# Designing a minibinder for Vagococcus Prp

The target is the ribosomal processing cysteine protease Prp from Vagococcus.

Target sequence: MIIANFKEANNRYTFSITGHANFDDIGKDIVCAAVSVLTTAIVNEVNRFGVMHENNDESISFSFIAVQTSQSPTDCHLYRLYEMLKENLQEIERQYPENMKVVLE

Starting binder: QSRFDVINDLSRAVRDAMREALDEFAAASASSGDGGDDLRERLKRRFVSVLSDNLPDIFPDVDPDELADILVDAILKALN

Co-folded model of the target and the binder:
């Protein structure tokens, strides 16, 4: 099962994702493929706004501070990207509930 | 090249295809005002093309057409 965690506290937004879908064998696993592409696309955009991600063979994560009422374009873009990622992964969870779990903290 | 670097290149290609489809859709909608079905078709066509060229390096046995449908569904729901 892939587990994605979205944590929001004190204007800090933290994303982490780990695990394996186990929908099919590696190289055939369309759930892993979809999650990998969607997550990496958002992480690339988050990096363009100066937020460094952490990545190893088993997990990807990033964290940032943003004030939702801020007029800062960077804060607005980071919050939107975080919400887009959540919505993308929740759709995968809806279609593949045994292989994907989104945890909101 | 690491597995992350290869996935990263694929994801950038998908993002660029999405941007191009959205830009074409916006231009078409300004001219005609109808674009709902057109956006799904534009995204699907571009994603299938990009995935067919790049997906086999990482997920050699995943069908590009089926993956494109999953990606389009997720993206369209996030846009609404």
């Amino acid at each position: 099962m892939i587990i994605a965690n979205f944590k929001e506290a004190n204007n800090r937004y933290t994303f982490s994702i780990t695990g394996h879908a186990n929908f099919d064998d590696i190289g055939k696993d369309i759930v892993c493929a979809a999650v990998s592409v969607l997550t990496t696309a958002i992480v690339n955009e988050v990096n363009r706004f100066g937020v460094m991600h952490e990545n190893n063979d088993e997990s990807i994560s990033f964290s940032f501070i943003a004030v939702q009422t801020s007029q800062s374009p960077t804060d607005c873009h980071l919050y939107r990207l975080y919400e887009m990622l959540k919505e993308n992964l929740q759709e995968i969870e809806r279609q593949y509930p045994e292989n994907m779990k989104v945890v909101l903290e | 090249q690491s597995r992350f670097d290869v996935i990263n290149d694929l994801s950038r290609a998908v993002r660029d295809a999405m941007r191009e489809a959205l830009d074409e859709f916006a231009a078409a909608s300004a001219s005609s005002g109808d674009g709902g079905d057109d956006l799904r078709e534009r995204l699907k066509r571009r994603f299938v093309s990009v995935l067919s060229d790049n997906l086999p390096d990482i997920f050699p046995d995943v069908d590009p057409d089926e993956l494109a449908d999953i990606l389009v569904d997720a993206i369209l729901k996030a846009l609404n």

All structures and binding outcomes here are predictions, with no experimental measurements behind them.

## Round 1

Is V6P+S11G+L71V predicted to bind less or more avidly than the starting binder? Far more avidly, so it becomes the parent, the design that further substitutions build on.

In helix 1, G11 gives up serine's hydrogen bond to the target's V37 backbone, while nearby V14 gains contact with target A41. Removing the side chain may let the helix settle closer, though no substitution is isolated here. In helix 3, V71 retains leucine's contacts; loop residue P6 makes no steady ones.

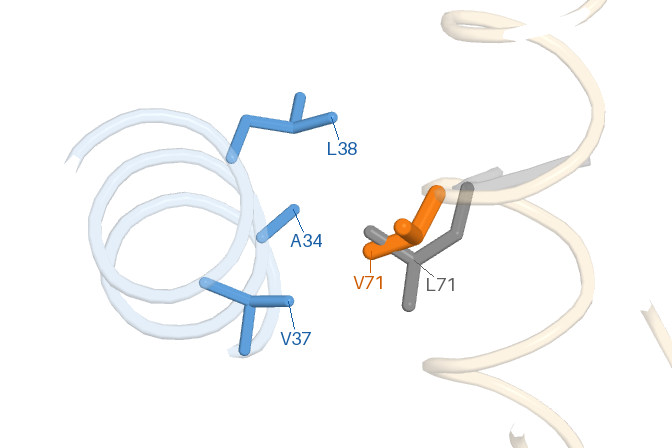
L71V, with the old side chain gray, the new one orange, and target A34, V37 and L38 blue. These views use one predicted model apiece and draw its polar contacts as dashes; some don't hold up in repeat predictions, and the text doesn't count them.

## Round 2

Does S2A+R3I+A78V enhance predicted binding? No, it reduces it.

In the binder's opening loop, S2 loses its hydrogen bond to target N56, and R3 loses those to target G19 and H20. Hydrocarbon side chains cannot replace these bonds, which may outweigh the fuller packing of V78, in helix 3, against target M84, E87 and N88.

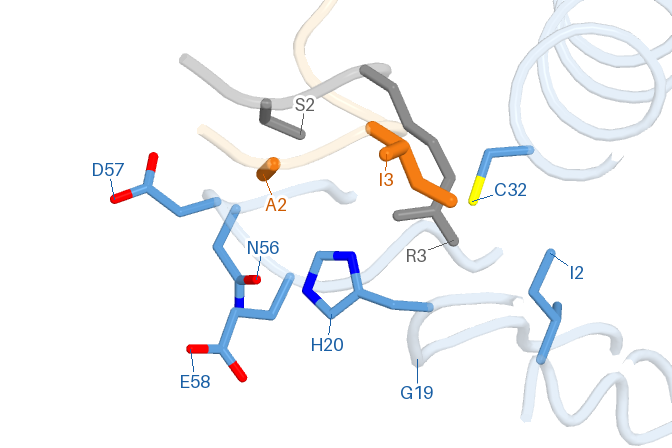
R3I and S2A near target G19, H20, C32, N56 and D57.

## Round 3

The computed verdict on F4I+G11L+A74P? Strongly detrimental.

No reliable bound arrangement emerges, so contacts cannot explain it. Isoleucine may fit poorly where the parent's F4 meets target I17, T39 and I60, leucine may crowd position 11, and proline may distort helix 3.

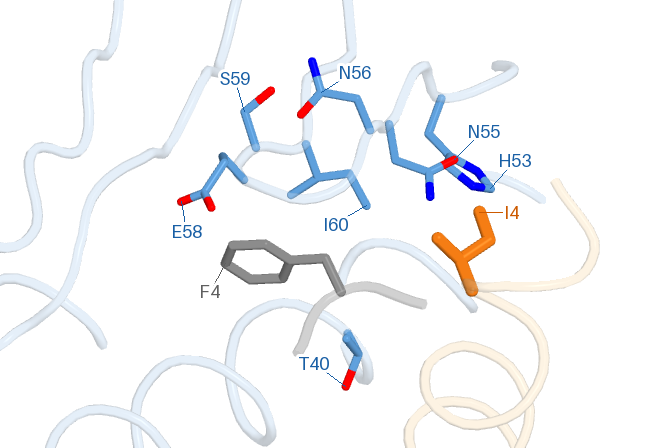
F4I, overlaid on the parent's pose, near target T40, E58, S59 and I60.

## Round 4

Should we expect M18F+I58L to bind less or more avidly than the parent? About equally, so the parent stays.

F18 reaches from helix 1 to target I42 and M84, but binder R15 loses its salt bridge to target E45, perhaps offsetting the gain. Loop position 58 only grazes target G27 either way.

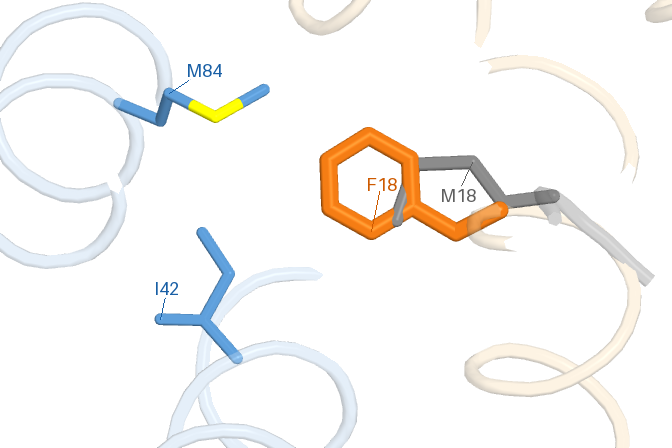
M18F beside target I42 and M84.

## Round 5

Does R3A+L67A improve modelled binding? No, it greatly weakens it.

A3 lacks arginine's hydrogen bonds to target G19 and H20. In helix 3, L67 covers target I30, A33 and A34, whereas alanine just brushes I30. Either truncation could contribute.

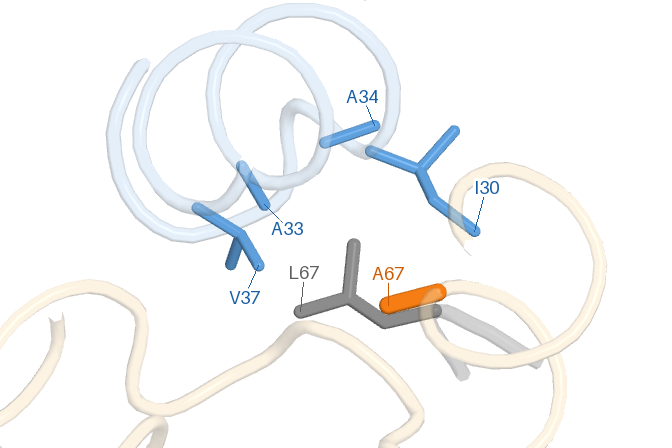
L67A opposite target I30, A33, A34 and V37.

## Round 6

What is the predicted verdict on R3L alone? Detrimental.

Leucine only skims target H20, where arginine bonds to both H20 and the G19 backbone. This isolates position 3 and suggests that arginine's long reach and polar tip matter.

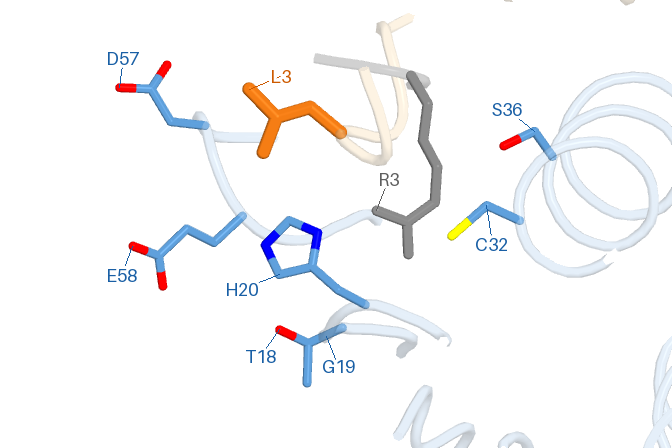
R3L near target G19, H20 and S36.

## Round 7

Is L10F expected to bind less or more avidly? More avidly, and it becomes the parent.

In helix 1, leucine scarcely reaches target V37, while the larger aromatic ring rests against it, plausibly burying more hydrophobic surface. Elsewhere, binder P6 gains a backbone hydrogen bond to target N44, although V71 and A74 lose contact with target L38.

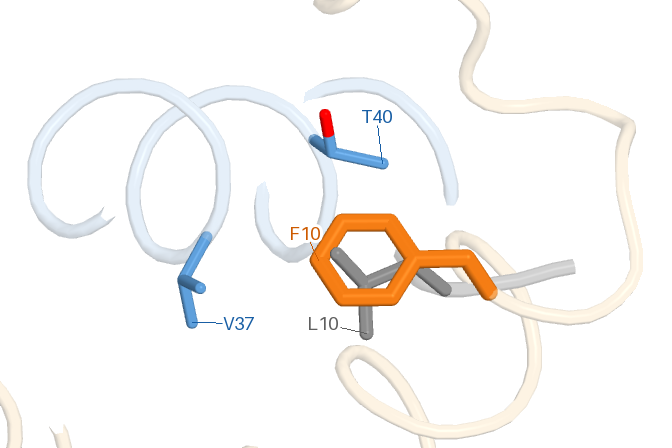
L10F beside target V37 and T40.

## Round 8

Does M18I+I58V+D63E strengthen predicted binding? No, it sharply reduces it.

Binder M18 lies against target A41, I42 and M84; the shorter, branched isoleucine only grazes A41. That is the likeliest cause, since loop positions 58 and 63 have little or no target contact before or after.

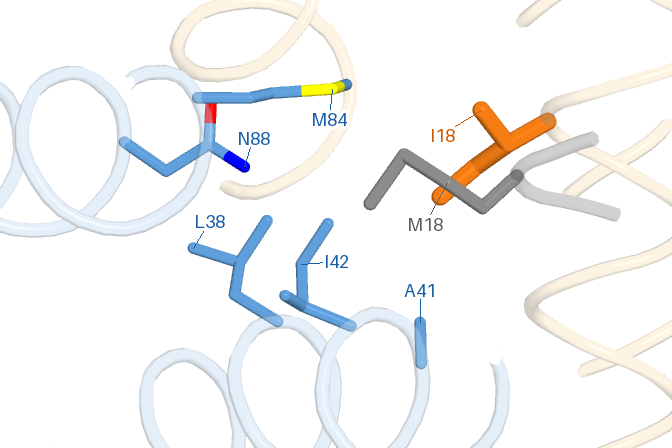
M18I among target L38, A41, I42 and M84.

## Round 9

How does D5P fare in the prediction? It is strongly detrimental.

D5 hardly touches the target, and proline even adds contact with target S36. However, binder R3 loses its bond to target G19, and F4 loses target T39 and S59. Proline's rigid backbone probably displaces these loop neighbours.

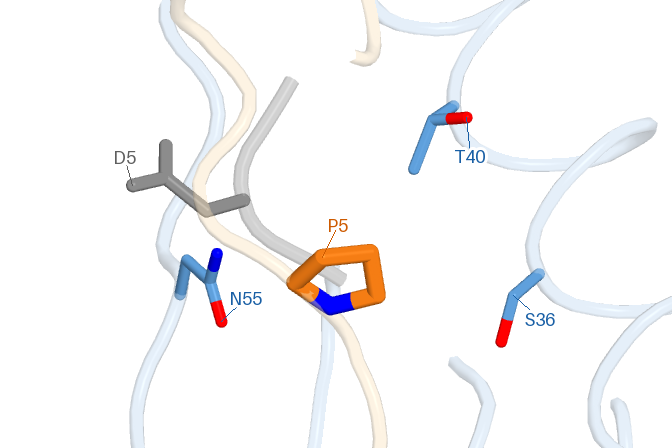
D5P near target S36, T40 and N55.

## Round 10

Is R3L+S52T modelled as binding less or more avidly? Less avidly.

L3 keeps a backbone hydrogen bond to target S36 and meets C32, but the bond to G19 disappears again. Position 52, in helix 2, has no steady target contact, so R3L probably accounts for the decline, as in round 6.

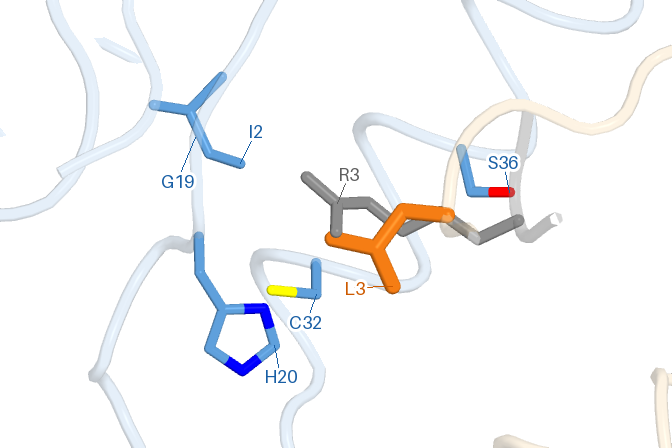
R3L near target G19, H20, C32 and S36.

## Round 11

Does G11L+M18I+A74P enhance computed binding? No, it reduces it severely.

The variant cannot be placed reliably on the target, leaving no contacts to compare. It shares G11L+A74P with round 3, which casts suspicion on that pair without separating them; M18I may add to the damage.

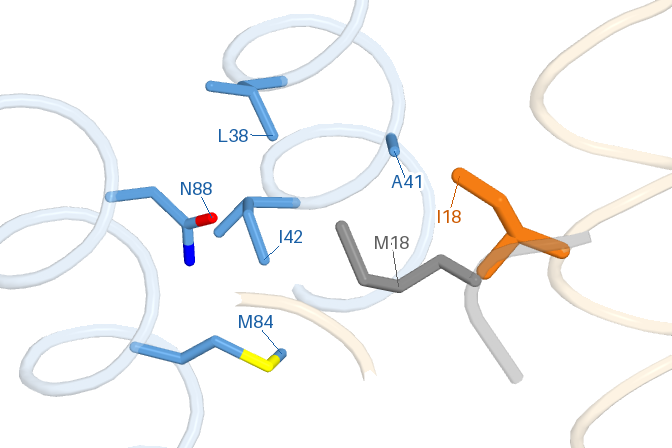
M18I with target A41, I42 and M84.

## Round 12

The predicted verdict on R15K+A78L? Strongly detrimental.

In helix 1, R15 hydrogen-bonds to target N44 and lies along E45 and R48. Lysine keeps the E45 contact but loses the bond, and its charge remains near the positive R48. L78 packs against target M84 while binder M18 loses A41, I42 and M84, suggesting competition for space.

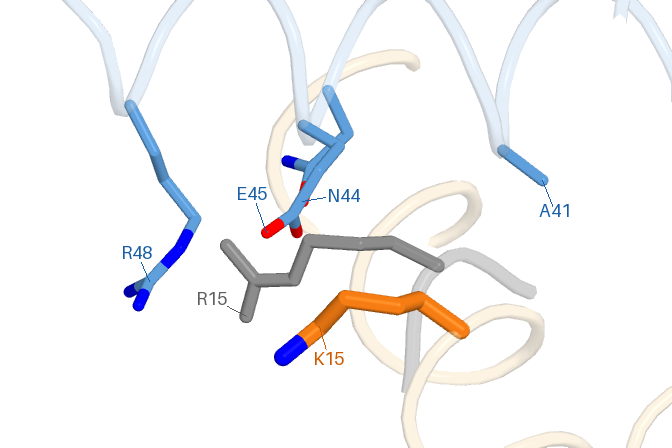
R15K facing target N44, E45 and R48.

## Round 13

Should R19Y+F59Q bind less or more avidly, by prediction? Far less avidly.

In helix 1, Y19 trades a salt bridge with target E45 for a hydrogen bond. Loop residue F59 covers target C32, A33 and S36; glutamine keeps A33 and bonds to the G27 and K28 backbones. The new bonds may not repay the lost aromatic packing.

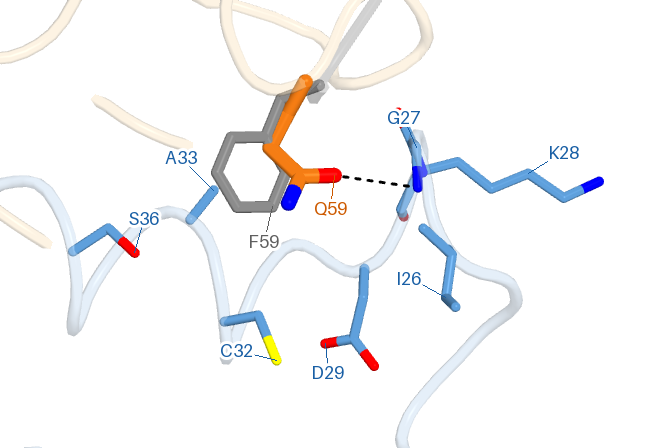
F59Q near target G27, K28, C32, A33 and S36.

## Round 14

Does I7G+V62L+A74K improve expected binding? No, it greatly reduces it.

G7 loses isoleucine's contact with target H53 and may loosen the opening loop. Loop residue L62 exchanges target A33 for D29, while binder L67 loses target I30. K74 gains contacts, including a hydrogen bond to target Q95, but brings charge beside hydrophobic L38 and I92. Any of these could contribute.

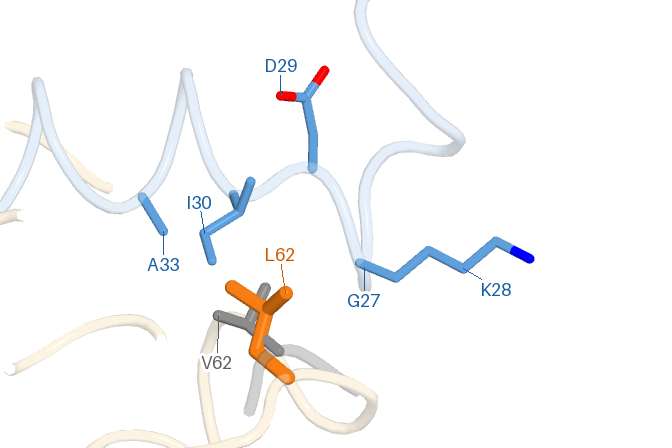
V62L beside target K28, D29, I30 and A33.

## Round 15

What is the modelled verdict on R19L+D34Q? Beneficial, and both pass into the parent.

L19 packs against target E45, giving up a salt bridge but removing a positive charge near target R48. Relief of that repulsion may explain the gain. Loop position 34 makes no steady target contact, though an indirect contribution remains possible.

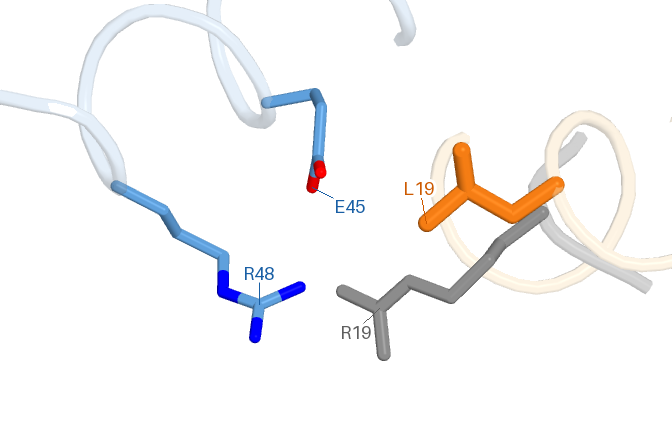
R19L facing target E45 and R48.

## Round 16

Is L67V predicted to bind less or more avidly? About equally, so the parent keeps leucine.

Valine still touches target I30, A33 and A34, suggesting that a smaller hydrophobic side chain can serve this patch.

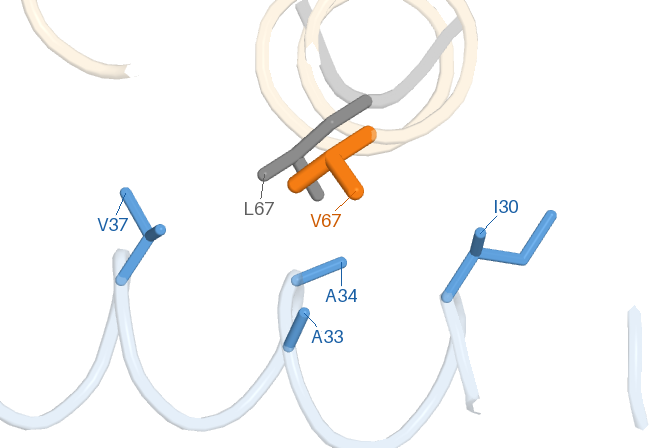
L67V opposite target I30, A33 and A34.

## Round 17

Does D5Y+E66Q+L67A enhance predicted binding? No, it is essentially unaltered, and the parent stays.

Y5 takes up much of the target surface used by binder F4, including I17, T39 and I60, while R3 swaps bonds to target G19 and S36 for one to D57. In helix 3, Q66 leans on target I30 as A67 withdraws. Gains and losses may cancel.

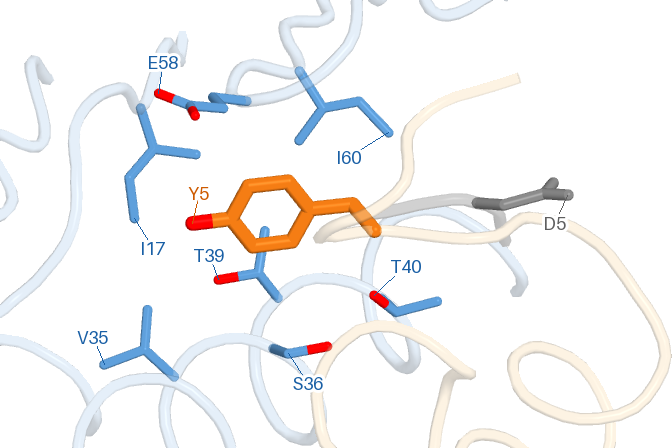
D5Y among target I17, V35, S36, T39 and I60.

## What Prp wants from a binder

The best design comes from round 15. It carries V6P+L10F+S11G+R19L+D34Q+L71V and is predicted to bind far better than the start, with a confidently modelled interface.

Final binder: QSRFDPINDFGRAVRDAMLEALDEFAAASASSGQGGDDLRERLKRRFVSVLSDNLPDIFPDVDPDELADIVVDAILKALN

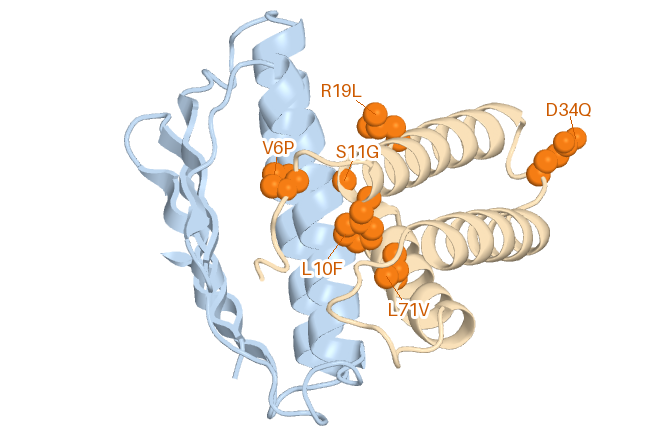
The final complex, with the target pale blue, the binder pale orange and side chains that differ from the start as orange spheres.

The predictions favor hydrophobic coverage of the target's helical surface from I30 to I42. The binder supplies aromatic F10 and F59, long and flexible M18, and aliphatic V14, L67 and V71. Valine is tolerated at 67, and phenylalanine appears acceptable at 18, whereas isoleucine there occurs only in much poorer variants.

Around this core, they favor arginine at binder position 3 for target G19 and H20, with F4 packed against target I17 and I60. Combined substitutions also suggest keeping arginine at 15 for target N44, glycine at 11, and uncharged leucine at 19, near target E45 and R48.

The clearest things to avoid are leucine at binder position 3 and proline at 5, each tested alone. G11L+A74P and a polar replacement for F59 also look unfavorable, though both are seen only alongside other substitutions.